# Minibinder substitutions against a Lachnoclostridium Rho guanine nucleotide exchange factor

The target was a Rho guanine nucleotide exchange factor from Lachnoclostridium, possibly just one domain of it.

Target sequence: MTKDVLISVTGVHTLDGDSGDVELITTGNYYEKNGVRYLLYDESMEGLDQPVKNVVKIRPDTMEIIKRGGVNVHMTFRRGVTVMASYVTPFGEMLVGITTERIRLEETDGMLCVRVEYILEINGQQVSRCHITLEARSRGNEEADA

Starting minibinder: RERIFRIRLRFSGRTFGNFREFFRFAREVRREVREARRARDGSGLREALREFRKVLAALFLYFLFFQ

Co-folded model of the target and the binder:
């Protein structure tokens, strides 16, 4: 894996036979420290003086998403565990429950793929079954910026 | 130096090219909930709430990685 990566996230959800998806593509940085894999990317948001900094921490049984800078979020997907969190939307704050059924980590030369399967609950009601695929692909190398 | 940002939201057979389009749709769904409540339409309210919860699930995925 190179330090510079292309990060792609696809989320698929289903409820009552309906489905939808979200796709996000951004650039970022990758590194490993003490057996933990890190993905870093920044978001520029209107109305904020500084970018929102995102850290994704990946372990064999856990994926954590940490947002800092005007927005503060720490979301944890841990295999076999239900995590409760407050989720702020433009429509108000909602209590969400995330039950992580499976986390799979795959590596190939130049590519890291994490698949997370979870059940989403909002205010105590099961809403959807979701699959997230997060992929980081090596892009260019540091010589390209010299 | 621009980051490559691509956001595609598909929901119930509809495609939204950006967050503002999806947010506008989400507001319409919320309005339907409010109208069904005001009209005391029980089956209409259940249907509108089901739709709104799907919208919230899509928003959760979006904000998890982009907000």
């Amino acid at each position: 894996m190179t330090k510079d990566v292309l990060i792609s996230v696809t989320g698929v959800h289903t409820l009552d036979g309906d489905s939808g998806d979200v796709e996000l593509i951004t650039t970022g940085n990758y590194y490993e420290k003490n057996g933990v894999r890190y993905l870093l990317y920044d978001e520029s948001m209107e109305g904020l003086d500084q970018p929102v900094k995102n850290v994704v921490k990946i372990r064999p049984d856990t994926m954590e998403i940490i947002k800092r800078g005007g927005v503060n979020v720490h979301m944890t997907f841990r295999r076999g565990v239900t995590v409760m969190a407050s989720y702020v939307t433009p429509f108000g704050e909602m209590l969400v429950g995330i039950t992580t059924e499976r986390i799979r980590l795959e590596e190939t030369d130049g590519m890291l793929c994490v698949r997370v399967e979870y059940i989403l609950e909002i205010n105590g009601q099961q809403v959807s079954r979701c699959h997230i695929t997060l992929e980081a692909r090596s892009r260019g190398n540091e010589e390209a910026d010299a | 130096r621009e980051r490559i940002f691509r956001i595609r939201l598909r929901f119930s057979g509809r495609t939204f090219g950006n967050f503002r389009e999806f947010f506008r749709f989400a507001r319409e769904v919320r309005r339907e909930v409010r109208e069904a409540r005001r009209a005391r339409d029980g089956s209409g309210l259940r249907e509108a709430l089901r739709e709104f919860r799907k919208v919230l699930a899509a928003l959760f995925l979006y904000f998890l990685f982009f907000q």

Every structure and outcome here was predicted by computer, and none was measured in an assay.

## The binder's strand and helices

The first candidate changed Ile4 to Trp and Phe66 to Tyr, and predicted binding stayed about the same. Position 4, in the binder's strand, kept its backbone hydrogen bond to target Thr26, a bond that needs no particular side chain. The ring at 66, ending the second helix, moved from target Leu24 to Glu43. The starting design remained the best so far.

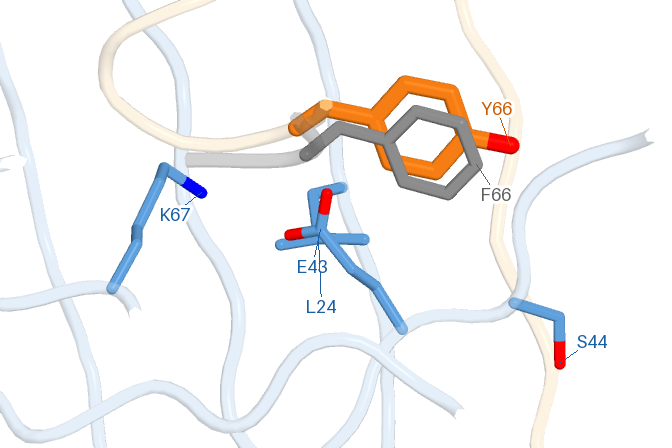
Phe66 to Tyr near target Leu24, Glu43 and Lys67, with the old side chain gray, the new one orange and target residues blue. Each close-up shows one of several predicted models, with close polar atoms joined by dashes; the discussion ignores those that don't recur across predictions.

With Arg30 to Tyr and Leu59 to Phe, the binder was expected to hold the target as well as before. These positions, one on each helix, both met Phe91 in a target loop. Tyr30 kept that contact while Phe59 only grazed it, so the extra rings offered no evident gain.

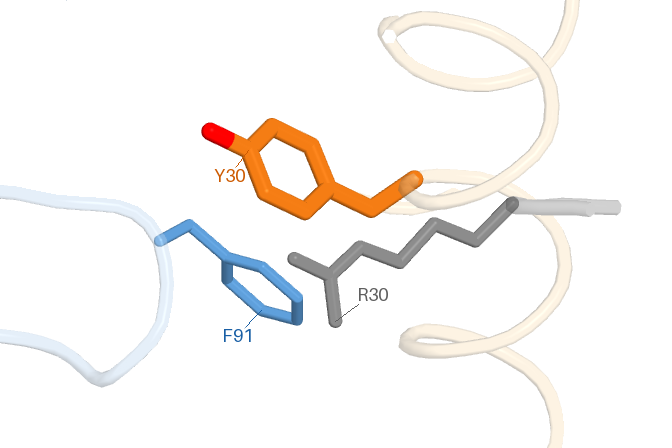
Arg30 to Tyr beside target Phe91.

The Phe23 to Leu candidate was also no different in predicted binding. From the first helix, leucine rested against target Pro90 and Phe91 just as phenylalanine had, suggesting that a smaller hydrophobic side chain was enough.

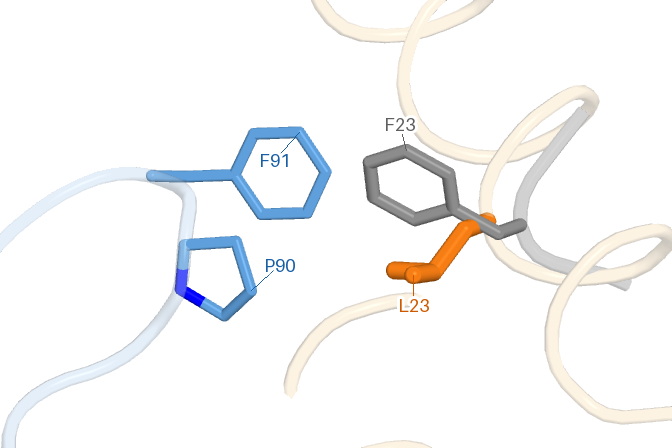
Phe23 to Leu beside target Pro90 and Phe91.

## Along the second helix

When Lys54 to Val was introduced, predicted binding improved. Lysine had lain against target Leu15 and formed a salt bridge with Asp18. Valine instead packed against target His13 and hydrogen-bonded to it through its backbone, while the binder's strand shifted its pairing. A compact side chain may have let the helix settle closer, outweighing the lost charge pair. This became the best design so far.

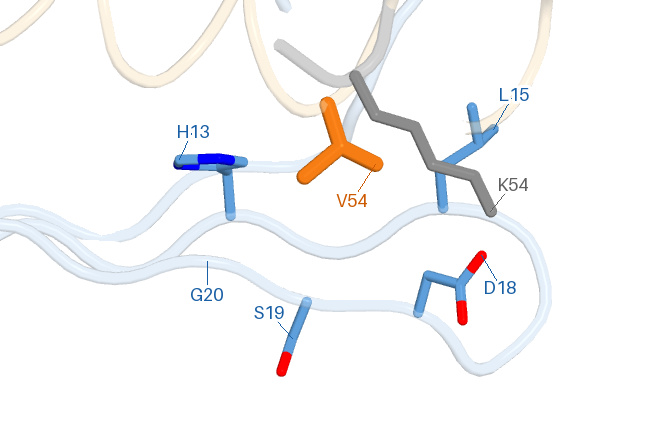
Lys54 to Val among target His13, Leu15, Asp18, Ser19 and Gly20.

Phe65 to Ile with Phe66 to Gln fell far below that design in the predictions. Phe65 had nestled among target Val9, Ile65 and Ile132, and Phe66 had covered target Leu24 and Glu43. Without them, the model could not place the binder reliably. Losing so much hydrophobic surface was a plausible cause, though the blame could not be divided.

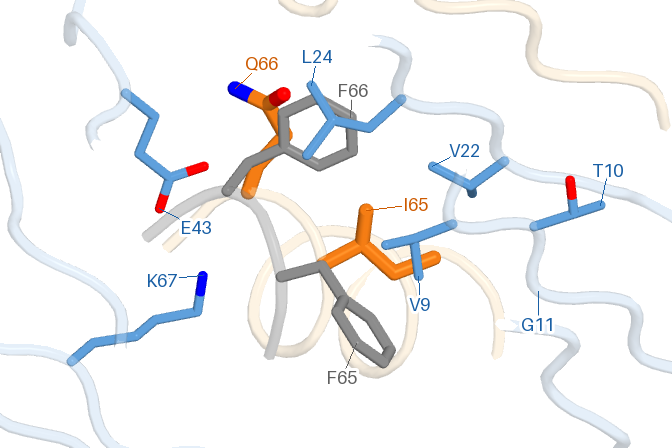
Phe65 to Ile and Phe66 to Gln, with target Val9, Val22, Leu24, Glu43 and Lys67.

Changing Gln67 to Asn left modelled binding about level. The shorter amide at the binder's tip still touched target Met45, and a backbone hydrogen bond to Glu43 appeared without evident benefit. It was not kept.

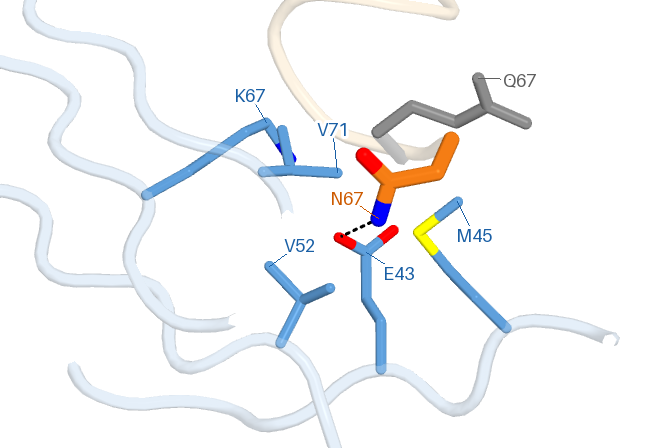
Gln67 to Asn near target Glu43, Met45 and Lys67.

The Leu56 to Arg candidate was expected to bind less tightly than the best design so far. Leucine had sat against target Met94 and Ile122, and the variant had no dependable binding pose. A long, charged side chain probably suited that greasy patch poorly.

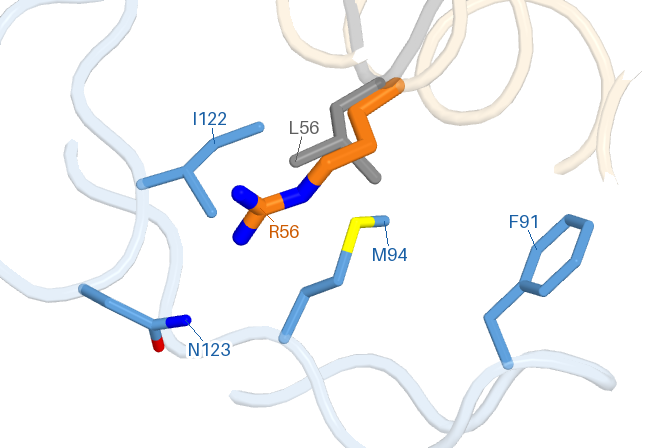
Leu56 to Arg near target Phe91, Met94 and Ile122.

## The Phe91 loop and the Leu15 strand

Phe23 to Trp made a weaker predicted binder. Tryptophan kept the contact with target Pro90 but not Phe91, and binder Leu59 came away from target Thr89. Since leucine had been tolerated here, the larger ring may have disturbed how the helices met this loop.

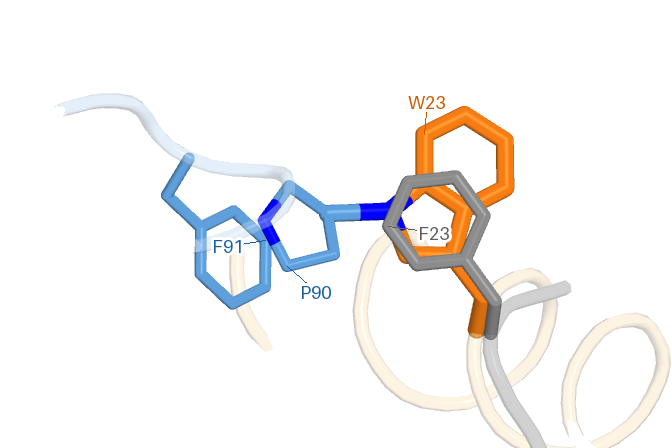
Phe23 to Trp beside target Pro90 and Phe91.

Putting Arg53 to Gln into the second helix left predicted binding essentially unchanged. Arginine had leaned on target Val127, and glutamine leaned on Leu15 instead. The positive charge seemed dispensable, but the substitution was not carried forward.

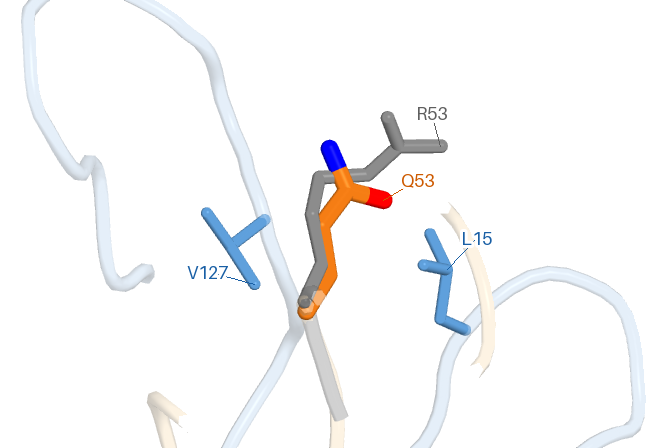
Arg53 to Gln with target Leu15 and Val127.

## The strand edge and the second helix

Arg6 to Ile with Arg50 to Gln underperformed the best design so far in the predictions. Arg6, in the binder's strand, had formed a salt bridge with target Glu23, and Arg50, in the second helix, one with Asp18. No trustworthy pose emerged, perhaps because removing both charges cost too much on this acidic surface.

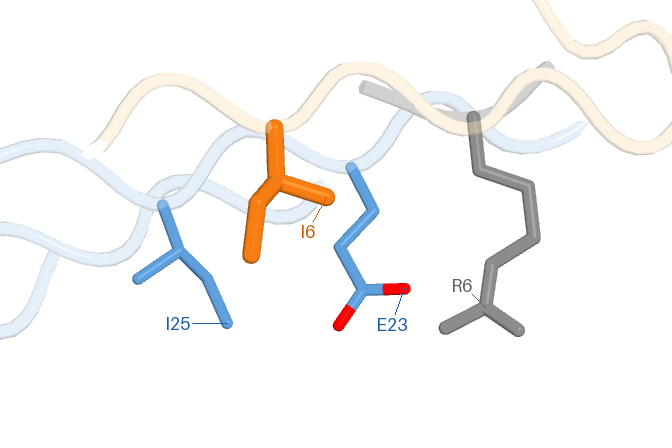
Arg6 to Ile near target Glu23 and Ile25, with the variant laid onto the earlier design's pose.

For Leu56 to Val with Phe65 to Pro, the prediction was weaker binding. The binder's placement again became uncertain. Valine has less reach toward target Met94 and Ile122, while proline removes the ring that met target Val9, Ile65 and Ile132 and tends to break helices. Either could have been responsible.

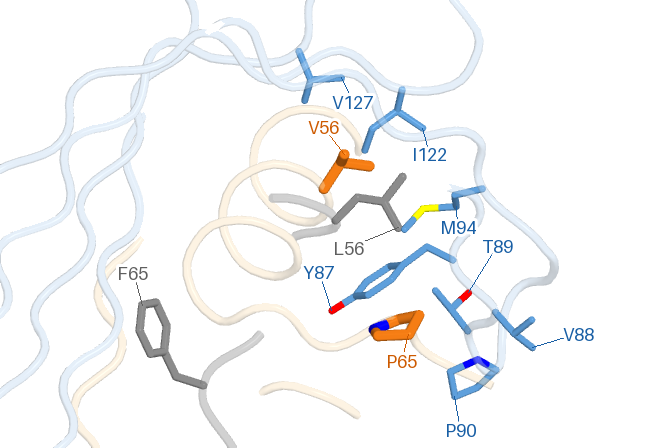
Leu56 to Val and Phe65 to Pro, with the variant laid onto the earlier design's pose and target Tyr87, Met94 and Ile122 among the residues drawn.

The candidate with Arg50 to Asn and Phe63 to Tyr was expected to bind less tightly. Asn50 gave up the salt bridge to target Asp18 and only brushed Leu15. Phe63 had packed against target Thr89 and Pro90, which tyrosine scarcely reached. Both sites loosened, so neither could be singled out.

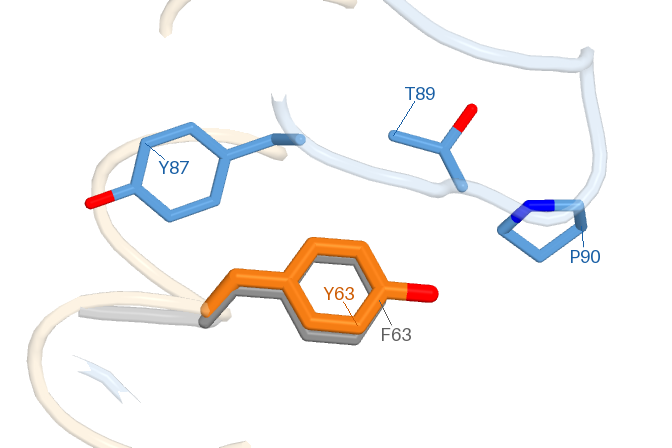
Phe63 to Tyr near target Tyr87, Thr89 and Pro90.

## Around His13 and the paired strands

Arg6 to Phe with Leu61 to Thr gave a stronger predicted binder. Phe6 traded the salt bridge with target Glu23 for packing across Glu23 and Ile25, and binder Arg8, Arg10 and Ser12 gained backbone hydrogen bonds along the target's strand. In the second helix, Leu61 had touched target Gly11, Val22 and Ile132, whereas threonine packed against His13 and hydrogen-bonded to it. Better strand pairing, the new polar contact or both may have helped. Both substitutions entered the best design so far.

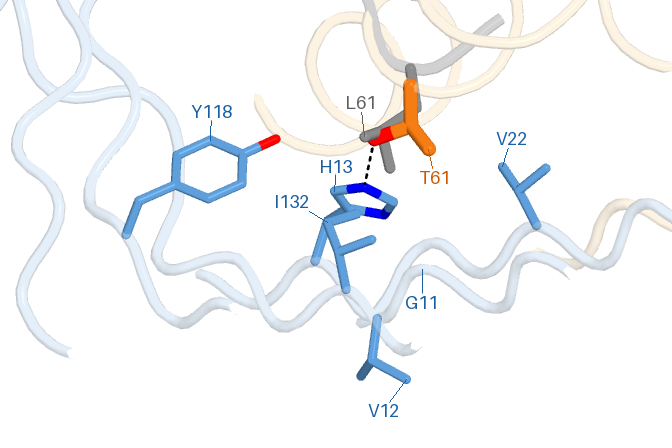
Leu61 to Thr among target Gly11, His13, Val22 and Ile132.

When Ala58 to Gln was added, predicted binding improved greatly. Alanine, one helical turn from Thr61, had reached only target Gly20. Glutamine stretched across His13, Gly20 and Val22 and hydrogen-bonded to the backbone of target Asp21. It apparently filled unused space while giving its amide a partner. This candidate became the best design so far.

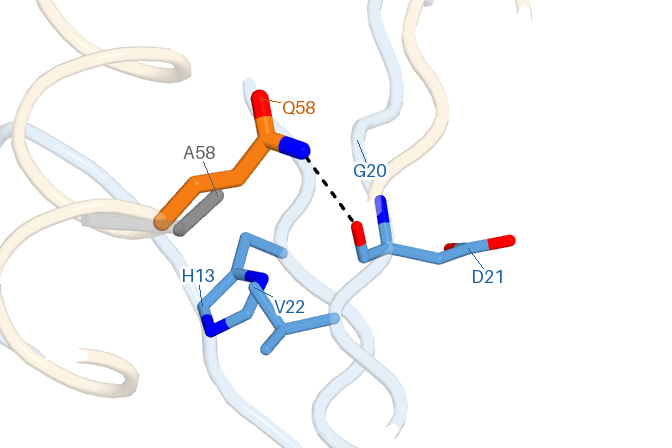
Ala58 to Gln with target His13, Gly20, Asp21 and Val22.

Phe6 to Arg with Gln67 to Val trailed it by a wide margin in the predictions. Arginine recovered the salt bridge with target Glu23 but left Ile25, and binder Ile4 lost its hydrogen bonds to target Thr26 and Thr27. Val67 lost the contact with target Met45 and the backbone bond to Glu43. The damage could have come from either end of the binder.

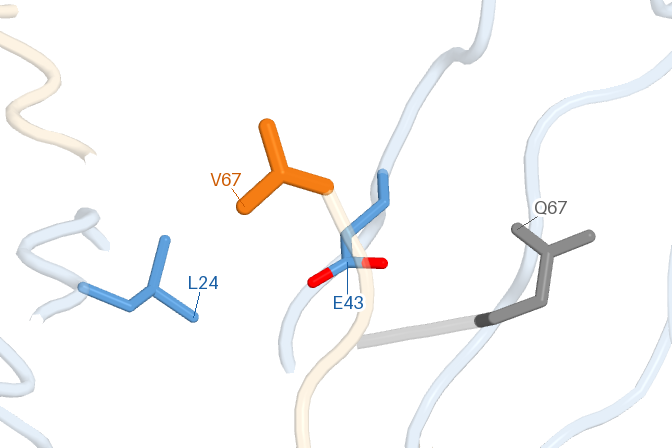
Gln67 to Val near target Leu24 and Glu43, with the old binder laid onto the new pose.

Pairing Phe6 to Arg with Phe63 to Gln also weakened modelled binding. Arg6 kept the backbone bond to target Ile25 but lost the ring's packing, and Gln63 made only glancing contacts where phenylalanine had met target Tyr87 and Pro90. Two setbacks involving Arg6 hinted that the ring mattered, though neither tested it alone.

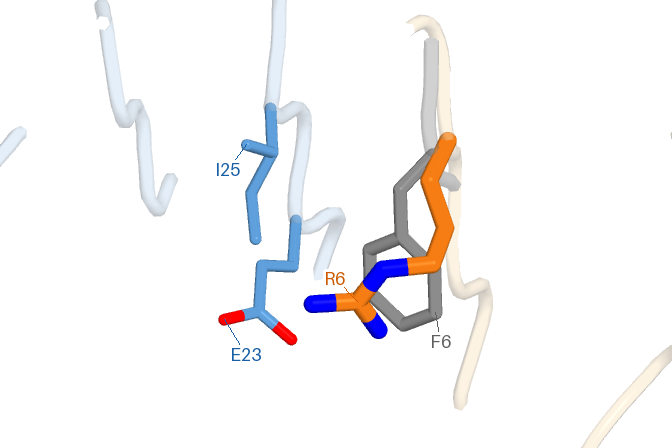
Phe6 to Arg beside target Glu23 and Ile25.

## The target loop and the neighboring strands

Phe23 to Leu, tried on the newer design, was expected to bind as well as the best design so far. This time leucine touched target Pro90 but not Phe91. Losing that contact was therefore unlikely to explain tryptophan's earlier result by itself, leaving bulk the better guess. Phe23 stayed.

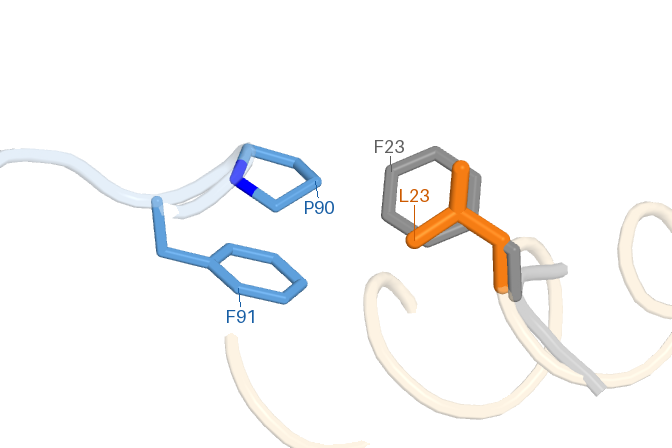
Phe23 to Leu next to target Pro90 and Phe91.

The candidate with Arg53 to Lys and Phe63 to Met was a stronger predicted binder. Lysine kept arginine's packing on target Leu15 and Val127 but dropped a hydrogen bond to Gln125. Methionine stayed on target Tyr87 and exchanged Pro90 for Thr89. A flexible hydrophobic chain may have fitted the loop better, but the contacts did not clearly explain the gain, and neither substitution was tested alone. Both joined the best design so far.

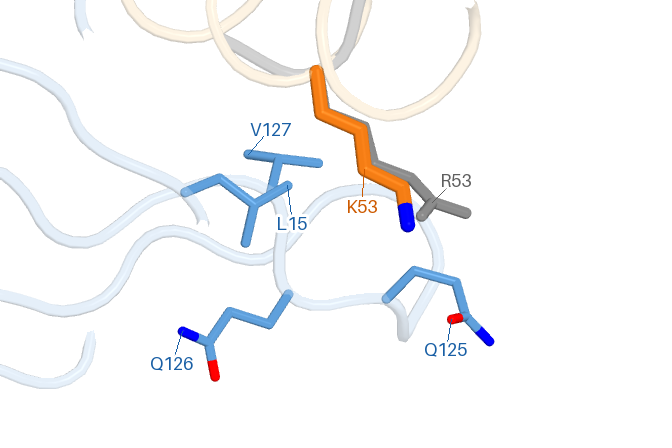
Arg53 to Lys near target Leu15, Gln125 and Val127.

When Arg3 to Glu and Ala57 to Met were introduced, predicted binding weakened sharply. Position 3, just before the binder's strand, hardly touched the target either way, though glutamate brought a negative charge toward the region of target Asp42. Ala57 had packed against target His13, and methionine extended to Leu120 and Ser128 as well. Binder Ile4 also lost its bonds to target Thr26 and Thr27. Crowding under the helix or charge repulsion might have outweighed the added contacts.

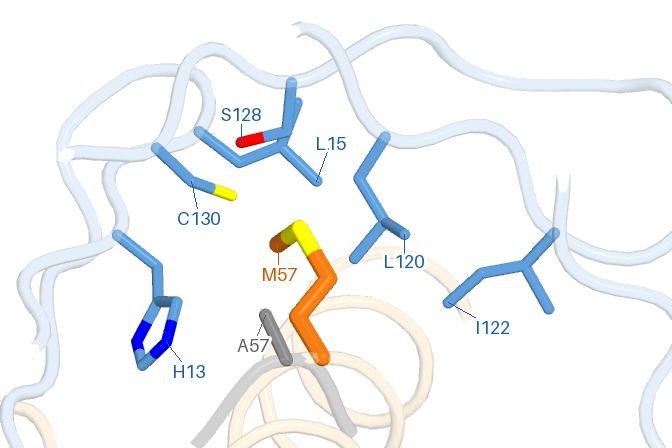
Ala57 to Met among target His13, Leu15, Leu120 and Ser128.

## What this target wants from a binder

The best design overall carried Arg6 to Phe, Arg53 to Lys, Lys54 to Val, Ala58 to Gln, Leu61 to Thr and Phe63 to Met. It was predicted to bind far better than the start, with a confidently modelled interface.

Final minibinder: RERIFFIRLRFSGRTFGNFREFFRFAREVRREVREARRARDGSGLREALREFKVVLAQLFTYMLFFQ

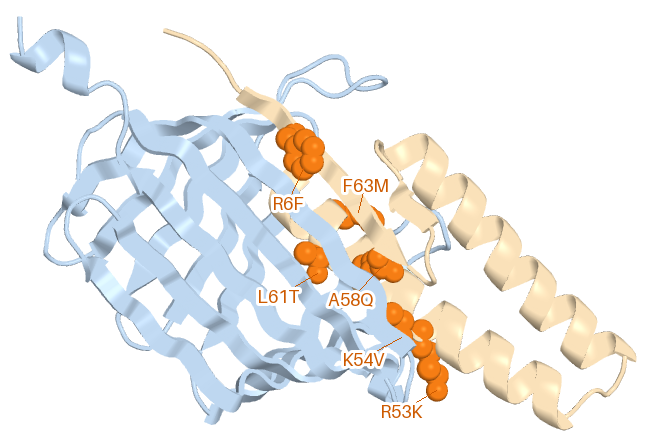
The final complex, with the target pale blue, the binder pale orange and side chains that differ from the start as orange spheres.

The predictions favored a binder strand paired along target Asp21 to Thr27, with Phe6 over target Ile25 and Arg8 and Arg10 meeting the acidic side chains. Around target His13, they favored compact Val54 and a hydrogen-bonding Gln58, the clearest individual gains. Thr61 fitted there too, though it shared its credit with Phe6.

The rest of the second helix supplied the hydrophobic core. Leu56 met target Phe91 and Ile122, Met63 met Tyr87, and Phe65 met Val9, Ile65 and Ile132. Phe60 and Leu64 also lay against hydrophobic residues but were never varied. The predictions tolerated Leu at 23, Gln at 53 and Asn at 67, and disfavored charge at 56 and the bulk of Trp at 23.

On the less certain evidence of paired substitutions, they also favored keeping Phe65, Arg50 opposite target Asp18 and a small residue at 57, while avoiding polar side chains at 63, Val at 67 and an acidic residue at 3.